A tryptophan sits among the helices that form the binding site on this target, a DUF6572 domain-containing protein from Pseudomonas. A nanobody against that site was mutated step by step, each time starting from the best version so far, called the working design. Every structure and outcome described here was predicted by computation, and none was measured.

Target sequence: MPLDNPGVIDLVSLSPTANEVIVHIVATEPWGEVQLFQLQEKLKGTVAFTADGQLERDYPEATGKQKAIEIRTDFPTSESVEKFISAARKHWCDPEGVRLSVIVQGSHAI

Starting nanobody: QVQLVETGGGLVQPGGSLRLSCAASGFNFKRNDMGWARQVPGKGLEWVSYIRFTGRTTYQDSVKGRFTISRDNAKSTVYLQMNSLKPEDTAVYYCATSYISLDTFEEIVSWGQGTQVTVSS

The predicted pose of the binder on its target:
């Protein structure tokens, strides 16, 4: 399961038309306290992967590209999740030059 | 429970060296930022150096080139190698770790008990 596997990188995508490599975190469950804790652990591991040279070792074509992390969630984020993402962007991602974004995919809102 | 225990302080002459160690327990050390702060007599607490969980290091300008922060994730230990010590480096040095609270979403810092460093002739 994606979030409950914090040591596993879910997906890496390389854009041929943009100078960016995107490391994806996949979230498939409704947001609760367990999922937020799992996101914290997964995101820390993912930031380290993008920042410590492992990304370039596993994907040499990422060398020199702008790095990004994208959280793809099947469910709308809660206020708590948005606050956590804002804090993580400020304290973990920005200092490493890593862009952090979230995309809601699929729909449980209707 | 977070525990941080500093060792390695003492009395040293100007120009001398010391190596501080901080043994950490009660948290996932390799995924936490670690750092050193100091309390200079008559002044407040000031940041000295950080080493992030990513390995990136930062230093206060007054210690750049003289101090080196490092970590050993296998031993859950952070170090501060202090070279070319000056009397103004006299302080109590505190080991620190930080994390994001999932209740408040603010950065929380936990501190050790401190170790005295005295640089004097």
């Amino acid at each position: 399961m994606p979030l409950d596997n914090p040591g596993v990188i879910d997906l890496v995508s390389l854009s041929p038309t943009a100078n960016e490599v995107i490391v994806h975190i996949v979230a498939t469950e409704p947001w609760g306290e367990v999922q937020l804790f799992q996101l914290q652990e997964k995101l820390k591991g993912t930031v380290a992967f993008t920042a410590d040279g492992q990304l370039e070792r596993d994907y040499p074509e990422a060398t020199g590209k702008q790095k990004a992390i994208e959280i793809r969630t099947d469910f709308p984020t809660s206020e708590s999740v948005e606050k956590f993402i804002s804090a993580a962007r400020k304290h973990w991602c920005d200092p490493e030059g890593v862009r952090l974004s979230v995309i809601v995919q699929g729909s449980h809102a209707i | 429970q977070v525990q941080l225990v500093e060792t390695g302080g003492g009395l040293v002459q100007p120009g001398g060296s010391l190596r501080l160690s901080c043994a950490a327990s009660g948290f996932n050390f390799k995924r936490n930022d670690m750092g050193w702060a100091r309390q200079v007599p008559g002044k407040g607490l000031e940041w000295v150096s950080y080493i992030r969980f990513t390995g990136r290091t930062t230093y206060q300008d007054s210690v750049k080139g003289r101090f080196t922060i490092s970590r050993d994730n296998a031993k859950s230990t952070v170090y501060l190698q202090m070279n070319s010590l000056k009397p103004e480096d006299t302080a109590v040095y505190y080991c620190a770790t930080s994390y994001i609270s999932l209740d408040t979403f603010e950065e929380i810092v936990s501190w050790g008990q401190g170790t005295q460093v005295t640089v004097s002739s």

Residues are numbered sequentially along each chain, without an antibody numbering scheme. In the starting model, that tryptophan, Trp92, touched the binder's Phe53 in CDR2 and Ile100 in CDR3. CDR2 also reached target Pro95 and Glu96, CDR3 covered a hydrophobic patch around target Phe84, and CDR1 met target Lys44.

## Step 1: Position 105

The binder's Phe105, a CDR3 residue lying against target Ser80, Lys83 and Phe84, was mutated to Met. The predicted effect was neutral, and the working design stayed as it was. Methionine touched the same three residues, which suggests that this contact did not require an aromatic ring.

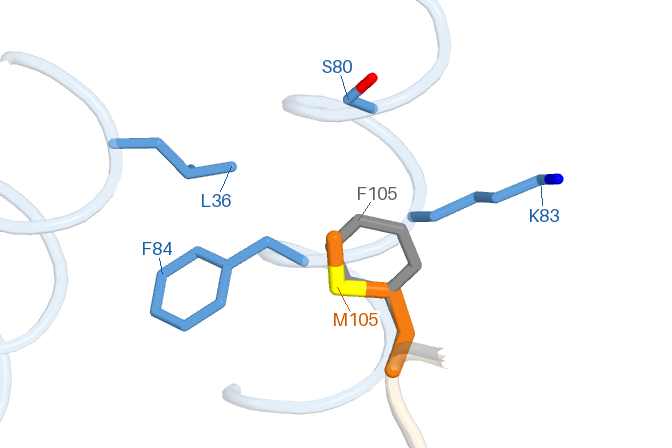
Phe105 to Met beside target Leu36, Ser80, Lys83 and Phe84, with the old side chain in gray, the new one in orange and target residues in blue. Here and below, any dashes link polar atoms that lie close in one sampled model; the text follows the consensus of the predictions, so the two can differ.

## Step 2: Positions 52, 56 and 102

This step combined Arg52 to Leu, Arg56 to Phe and Leu102 to Phe. The CDR2 arginines had hydrogen-bonded to the target backbone at His91 and Pro95, respectively, and Arg56 had formed a salt bridge with target Glu96. In CDR3, Leu102 had nestled among target Leu36, Phe37, Gln40 and Phe84.

The predicted effect was strongly negative, and the variant could not be placed reliably on the target. Lost polar bonds or crowding by the larger residue at 102 could each have been responsible.

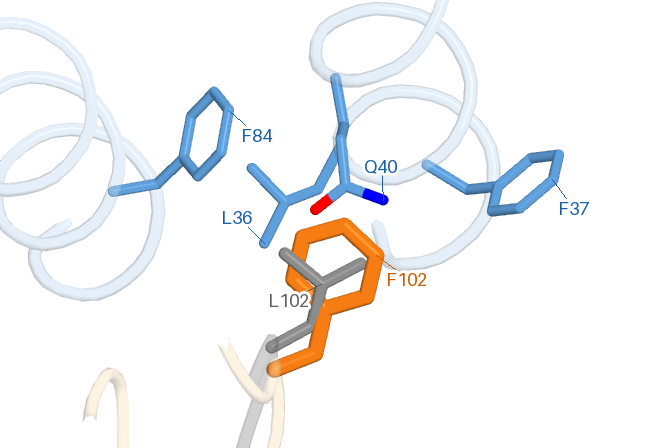
Leu102 to Phe, with target Leu36, Phe37, Gln40 and Phe84.

## Step 3: Position 107

Glu107 in CDR3, which rested against target His91, was mutated to Tyr. The predicted effect was positive, and this became the working design. Tyrosine kept the contact, perhaps offering the histidine ring a broader surface. Elsewhere, binder Ile100 exchanged its contact with target His91 for one with Ala88, and binder Arg56 lost its hydrogen bond to the target backbone.

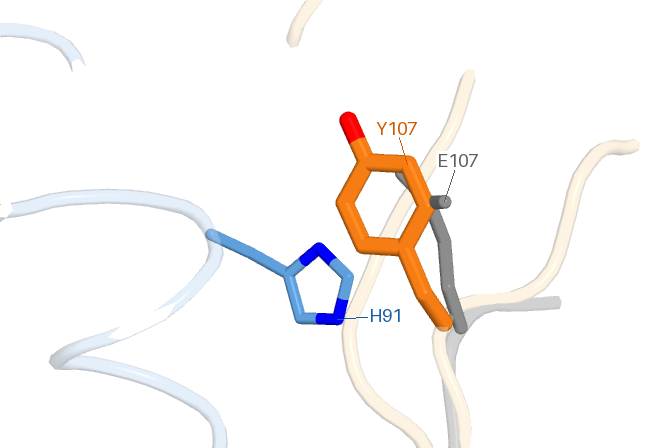
Glu107 to Tyr beside target His91.

## Step 4: Position 58

Thr58 to Glu altered a CDR2 residue that had no consistent contact with the target. With an essentially neutral predicted effect, the mutation was not kept. Glutamate made no lasting contact either, so its charge probably had little to act on.

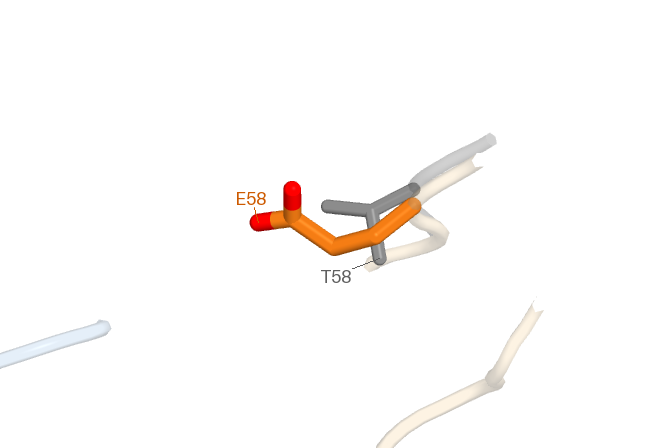
Thr58 to Glu, with no target residue near enough to be drawn.

## Step 5: Positions 57 and 105

Thr57 to Ile in CDR2 was paired with Phe105 to Gly. Thr57 had lain outside the interface, while Phe105 in the working design touched target Leu36, Ser80, Lys83 and Phe84. The pair had a positive predicted effect and was carried forward.

Ile57 stayed off the target, and Gly105 only grazed target Lys83 and Ala87. Binder Arg56 regained its bond to the backbone of target Pro95, while binder Asn28 lost one to target Glu41. The ring at 105 appeared dispensable, although neither mutation can be credited alone.

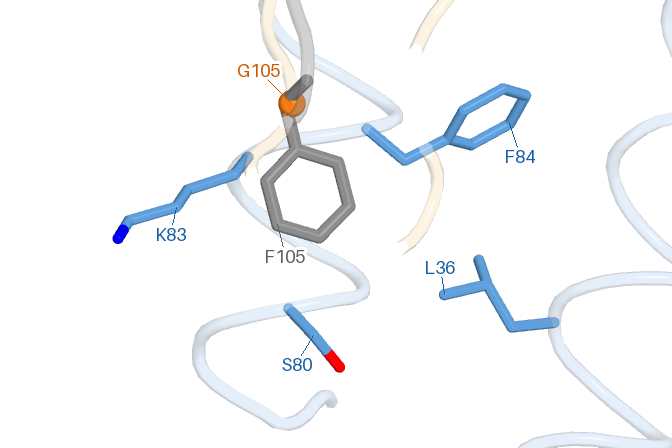
Phe105 to Gly, with target Leu36, Ser80, Lys83 and Phe84.

## Step 6: Positions 102 and 107

Leu102 to Ile and Tyr107 to Trp changed the residues facing the target's Phe84 patch and His91, respectively. The predicted effect was negative by a wide margin. Trp107 still met His91, but Ile102 retained only target Phe37, losing Leu36, Gln40 and Phe84. Isoleucine branches closer to the backbone and may have fitted the patch poorly, though the tryptophan could also have contributed.

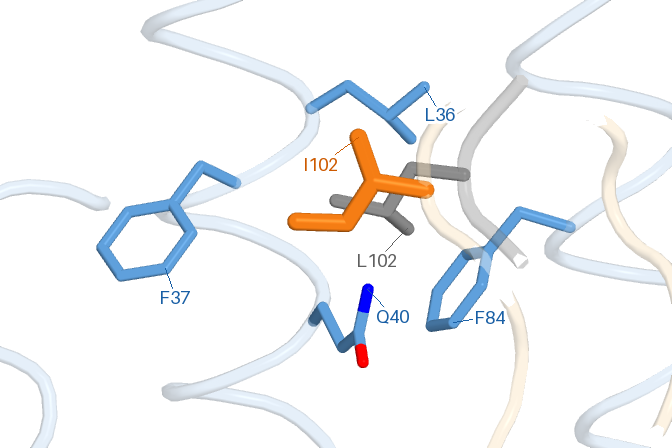
Leu102 to Ile among target Leu36, Phe37, Gln40 and Phe84.

## Step 7: Positions 56, 100 and 102

Arg56 to Tyr, Ile100 to Leu and Leu102 to Ile came together. Arg56 had bonded to target Pro95 and Glu96, Ile100 had touched target Phe84, Ala87, Ala88 and Trp92, and Leu102 had filled the adjoining patch. A strongly negative predicted effect followed, with no dependable model of the complex. Losing the salt bridge and reshaping two hydrophobic contacts were both plausible causes.

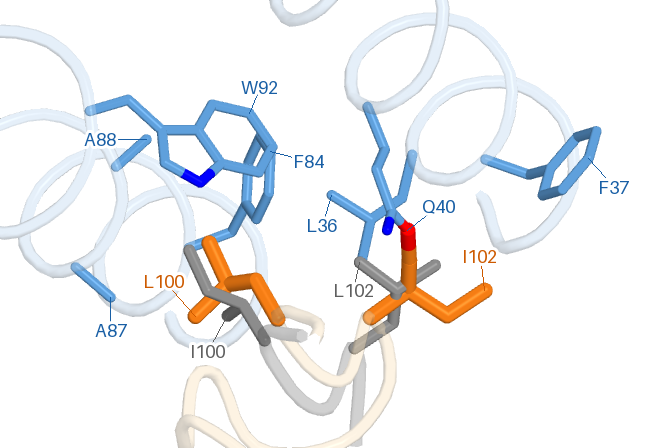
Ile100 to Leu and Leu102 to Ile, with target Leu36, Phe37, Gln40, Phe84, Ala87, Ala88 and Trp92.

## Step 8: Positions 31, 56 and 100

The mutations were Arg31 to Phe, Arg56 to Leu and Ile100 to Ala. Arg31 in CDR1 had leaned on target Lys44, Arg56 had paired with target Glu96, and Ile100 had lain against target Trp92 and its neighbors. The predicted effect was severely negative, and the binder's placement became uncertain. Removing two positive charges and trimming a hydrophobic side chain may have cost too much together.

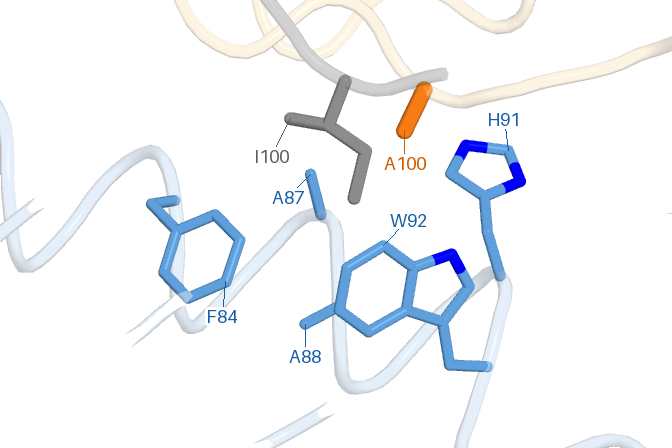
Ile100 to Ala, with target Phe84, Ala87, Ala88, His91 and Trp92.

## Step 9: Positions 105 and 107

Gly105 to Phe and Tyr107 to Glu restored two starting residues. The glycine had brushed target Lys83 and Ala87, and the tyrosine had touched target His91. The predicted effect was negative. Phe105 again met target Ser80, Lys83 and Phe84, and Glu107 met His91. This variant differed from the start only by Ile57, so that mutation alone did not reproduce the gains so far.

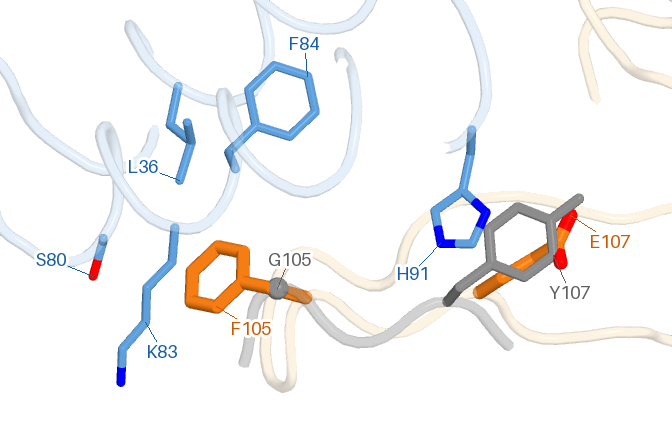
Gly105 to Phe and Tyr107 to Glu, with target Leu36, Ser80, Lys83, Phe84 and His91.

## Step 10: Position 107

Tyr107 to Glu was next made alone, at the contact with target His91. Its predicted effect was strongly negative. Glutamate still touched the histidine, suggesting that the nature of the contact mattered. The penalty was larger than in step 9, so the binder may have depended more on Tyr107 when Phe105 was absent.

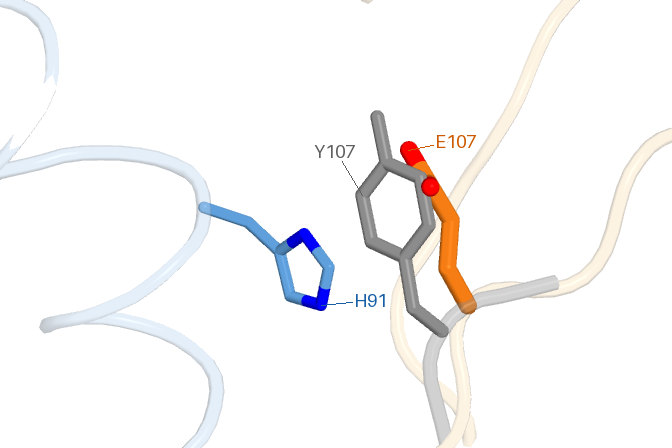
Tyr107 to Glu beside target His91.

## Step 11: Position 107

Tyr107 to Ile replaced the ring facing target His91 with a branched aliphatic group. The predicted effect was negative, although the contact persisted. Hydrophobicity alone seemed insufficient, and a flat ring may suit the histidine better than either isoleucine or glutamate.

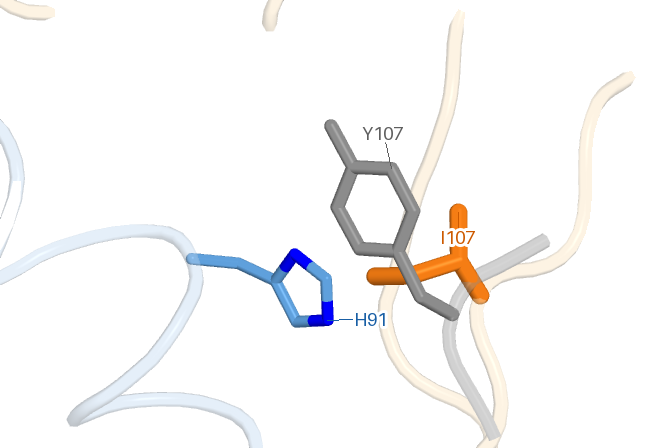
Tyr107 to Ile beside target His91.

## Step 12: Position 102

Leu102 to Gly removed the side chain that touched target Leu36, Phe37, Gln40 and Phe84. This had a large negative predicted effect. Gly102 made only a backbone hydrogen bond to Gln40, and binder Asp103 came close to the similarly charged target Glu33. As a single mutation, it showed the value of the leucine, which probably lay in covering the hydrophobic patch.

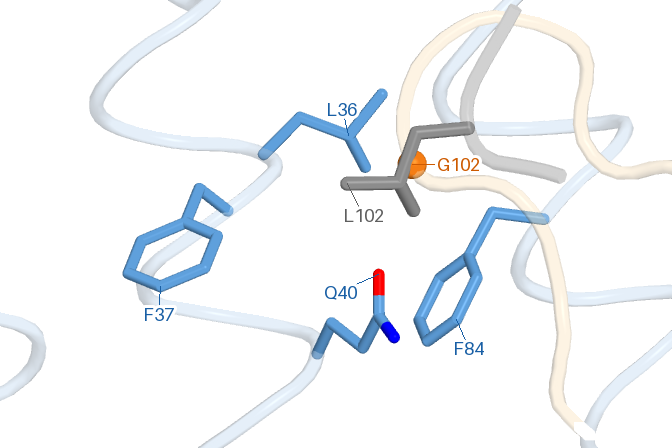
Leu102 to Gly, with target Leu36, Phe37, Gln40 and Phe84.

## Step 13: Position 54

Thr54 in CDR2, which sat against target Val47 and Ala51 and hydrogen-bonded to Glu96, was mutated to Leu. The predicted effect was sharply negative, and no convincing binding arrangement emerged. Leucine lacks a hydroxyl and is bulkier, so it may have both broken the bond and crowded the site.

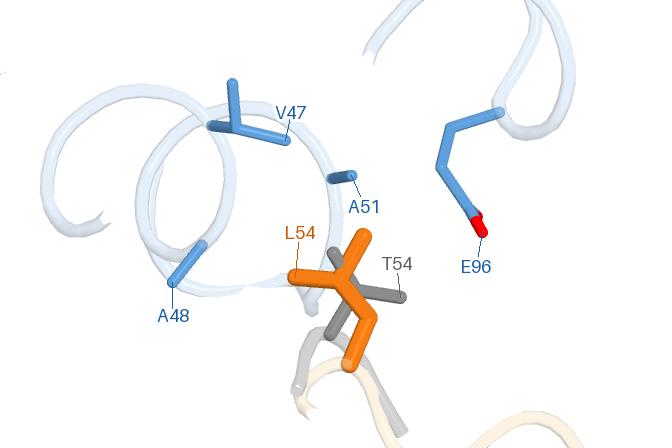
Thr54 to Leu, with target Val47, Ala48, Ala51 and Glu96.

## Step 14: Positions 98, 101 and 108

Ser98 to Phe, Ser101 to Asp and Ile108 to Lys changed three CDR3 residues that had no stable contact with the target. Together they had a positive predicted effect, and all three entered the working design. None of the new residues engaged the target consistently, so the contacts did not explain the gain. An influence on loop shape was one possibility.

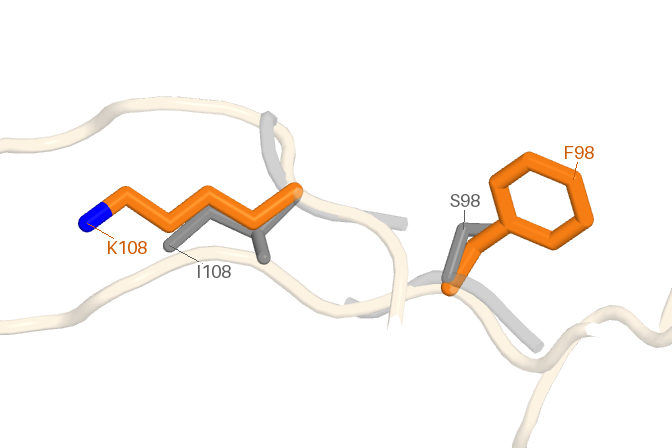
Ser98 to Phe and Ile108 to Lys, with no target residue near enough to be drawn.

## Step 15: Position 53

Phe53 to Asp replaced the CDR2 ring that lay against target Lys44, Val47, Ala48 and Trp92. The predicted effect was negative. Asp53 kept only Lys44, now through a salt bridge. Binder Asp33 also paired with that lysine, while binder Asn32 lost its hydrogen bond to it, and binder Arg52 paired with target Glu96. The new salt bridges apparently did not make up for the lost nonpolar packing.

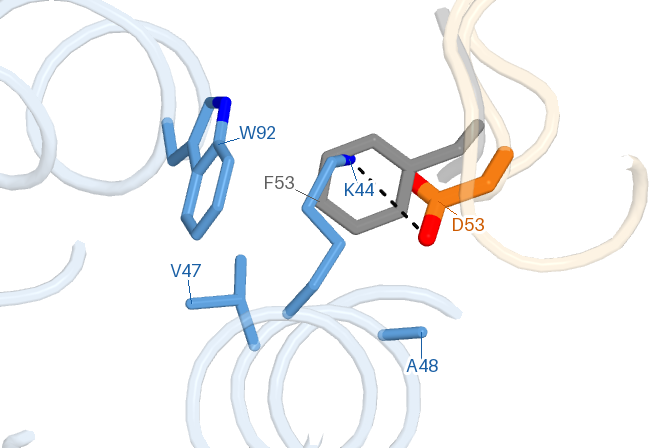
Phe53 to Asp, with target Lys44, Val47, Ala48 and Trp92.

## Step 16: Positions 31 and 54

Arg31 to Lys accompanied Thr54 to Pro. Arg31 had touched target Lys44, and Thr54 had touched target Ala51 and bonded to Glu96. The predicted effect proved strongly negative.

Lys31 kept its contact, but Pro54 met target Asp52 instead. Binder Phe53 lost target Val47 and Trp92, and binder Arg56 lost its bond to the target backbone. Proline may have distorted CDR2, although its share of the loss was not isolated.

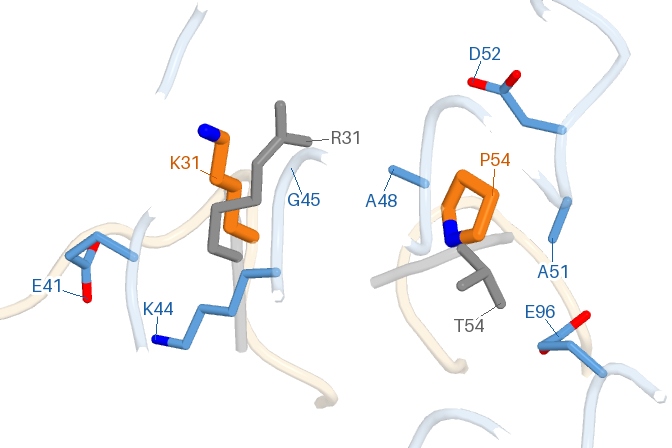
Thr54 to Pro and Arg31 to Lys, with target residues including Lys44, Ala51, Asp52 and Glu96.

## Step 17: Positions 53, 100 and 105

This step joined Phe53 to Tyr, Ile100 to Gly and Gly105 to Ser. Phe53 and Ile100 had both touched target Trp92, while Gly105 had skimmed target Lys83 and Ala87. The predicted effect was heavily negative, leaving no trustworthy placement of the binder. Losing the isoleucine side chain was a plausible cause, as was adding a hydroxyl near a largely nonpolar surface.

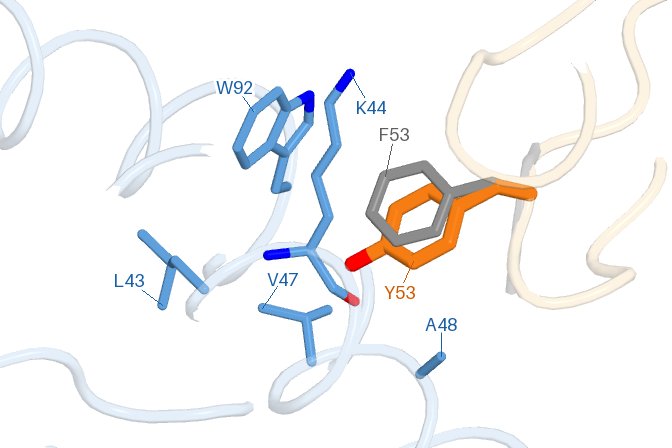
Phe53 to Tyr, with the variant laid onto the earlier design's pose beside target Leu43, Lys44, Val47, Ala48 and Trp92.

## Step 18: Positions 31 and 105

Arg31 to Lys, at the contact with target Lys44, was combined with Gly105 to Phe, at the light contact with target Lys83 and Ala87. The pair had a large negative predicted effect.

Lys31 still touched Lys44, and Phe105 reached target Leu36, Ser80, Lys83 and Phe84. However, binder Asn32 lost its bond to Lys44, and binder Leu102 lost Leu36. Either mutation may have disturbed a useful neighbor.

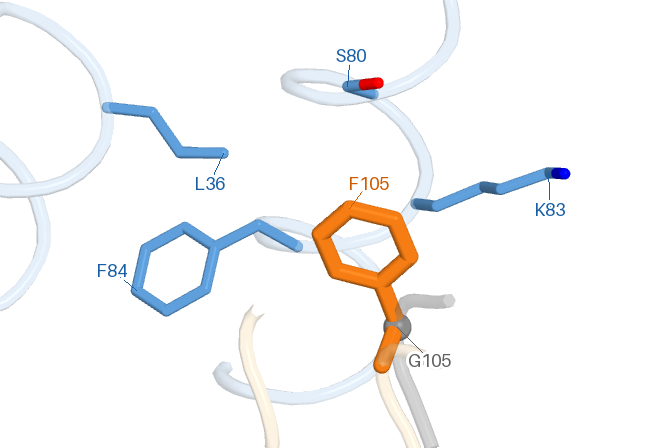
Gly105 to Phe, with target Leu36, Ser80, Lys83 and Phe84.

## The resulting design

The best design was the one from step 14. It carried Glu107 to Tyr, Thr57 to Ile, Phe105 to Gly, Ser98 to Phe, Ser101 to Asp and Ile108 to Lys. Relative to the start, their combined predicted effect was strongly positive, and the interface was modelled with confidence.

Final nanobody: QVQLVETGGGLVQPGGSLRLSCAASGFNFKRNDMGWARQVPGKGLEWVSYIRFTGRITYQDSVKGRFTISRDNAKSTVYLQMNSLKPEDTAVYYCATFYIDLDTGEYKVSWGQGTQVTVSS

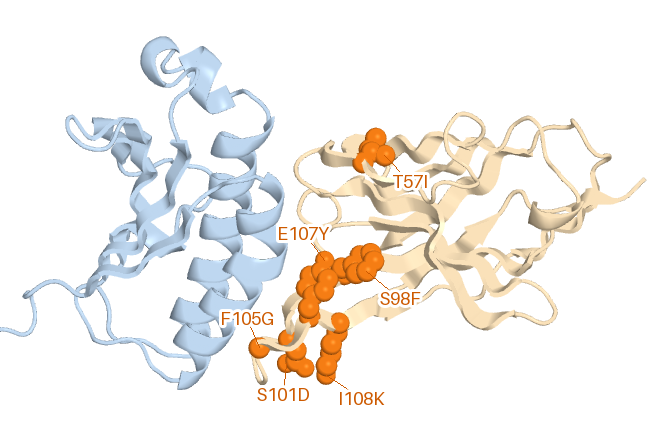
The whole final complex, with the target in pale blue, the binder in pale orange and the side chains that differ from the start as orange spheres.

## What this target wants from a binder

The predictions favored a hydrophobic core of three binder residues: Phe53 against target Val47, Ala48 and Trp92, Ile100 against target Phe84 and Trp92, and Leu102 against target Leu36, Phe37 and Phe84. Single mutations supported Phe53 and Leu102, whereas Ile100 was only changed alongside other residues.

Around that core, they favored an aromatic Tyr107 on target His91 and a small, hydroxyl-bearing Thr54 at target Glu96. The best design also kept Arg52 and Arg56 bonded to the target backbone, Arg56 paired with Glu96, and Arg31 and Asn32 at target Lys44, though none of these was tested alone. Position 105 needed no large side chain in that design.

The predictions argued against stripping the side chain from 102, placing an acid at 53 or 107, and putting leucine at 54. Added contacts did not ensure a better design, and one gain came entirely from loop residues outside the interface.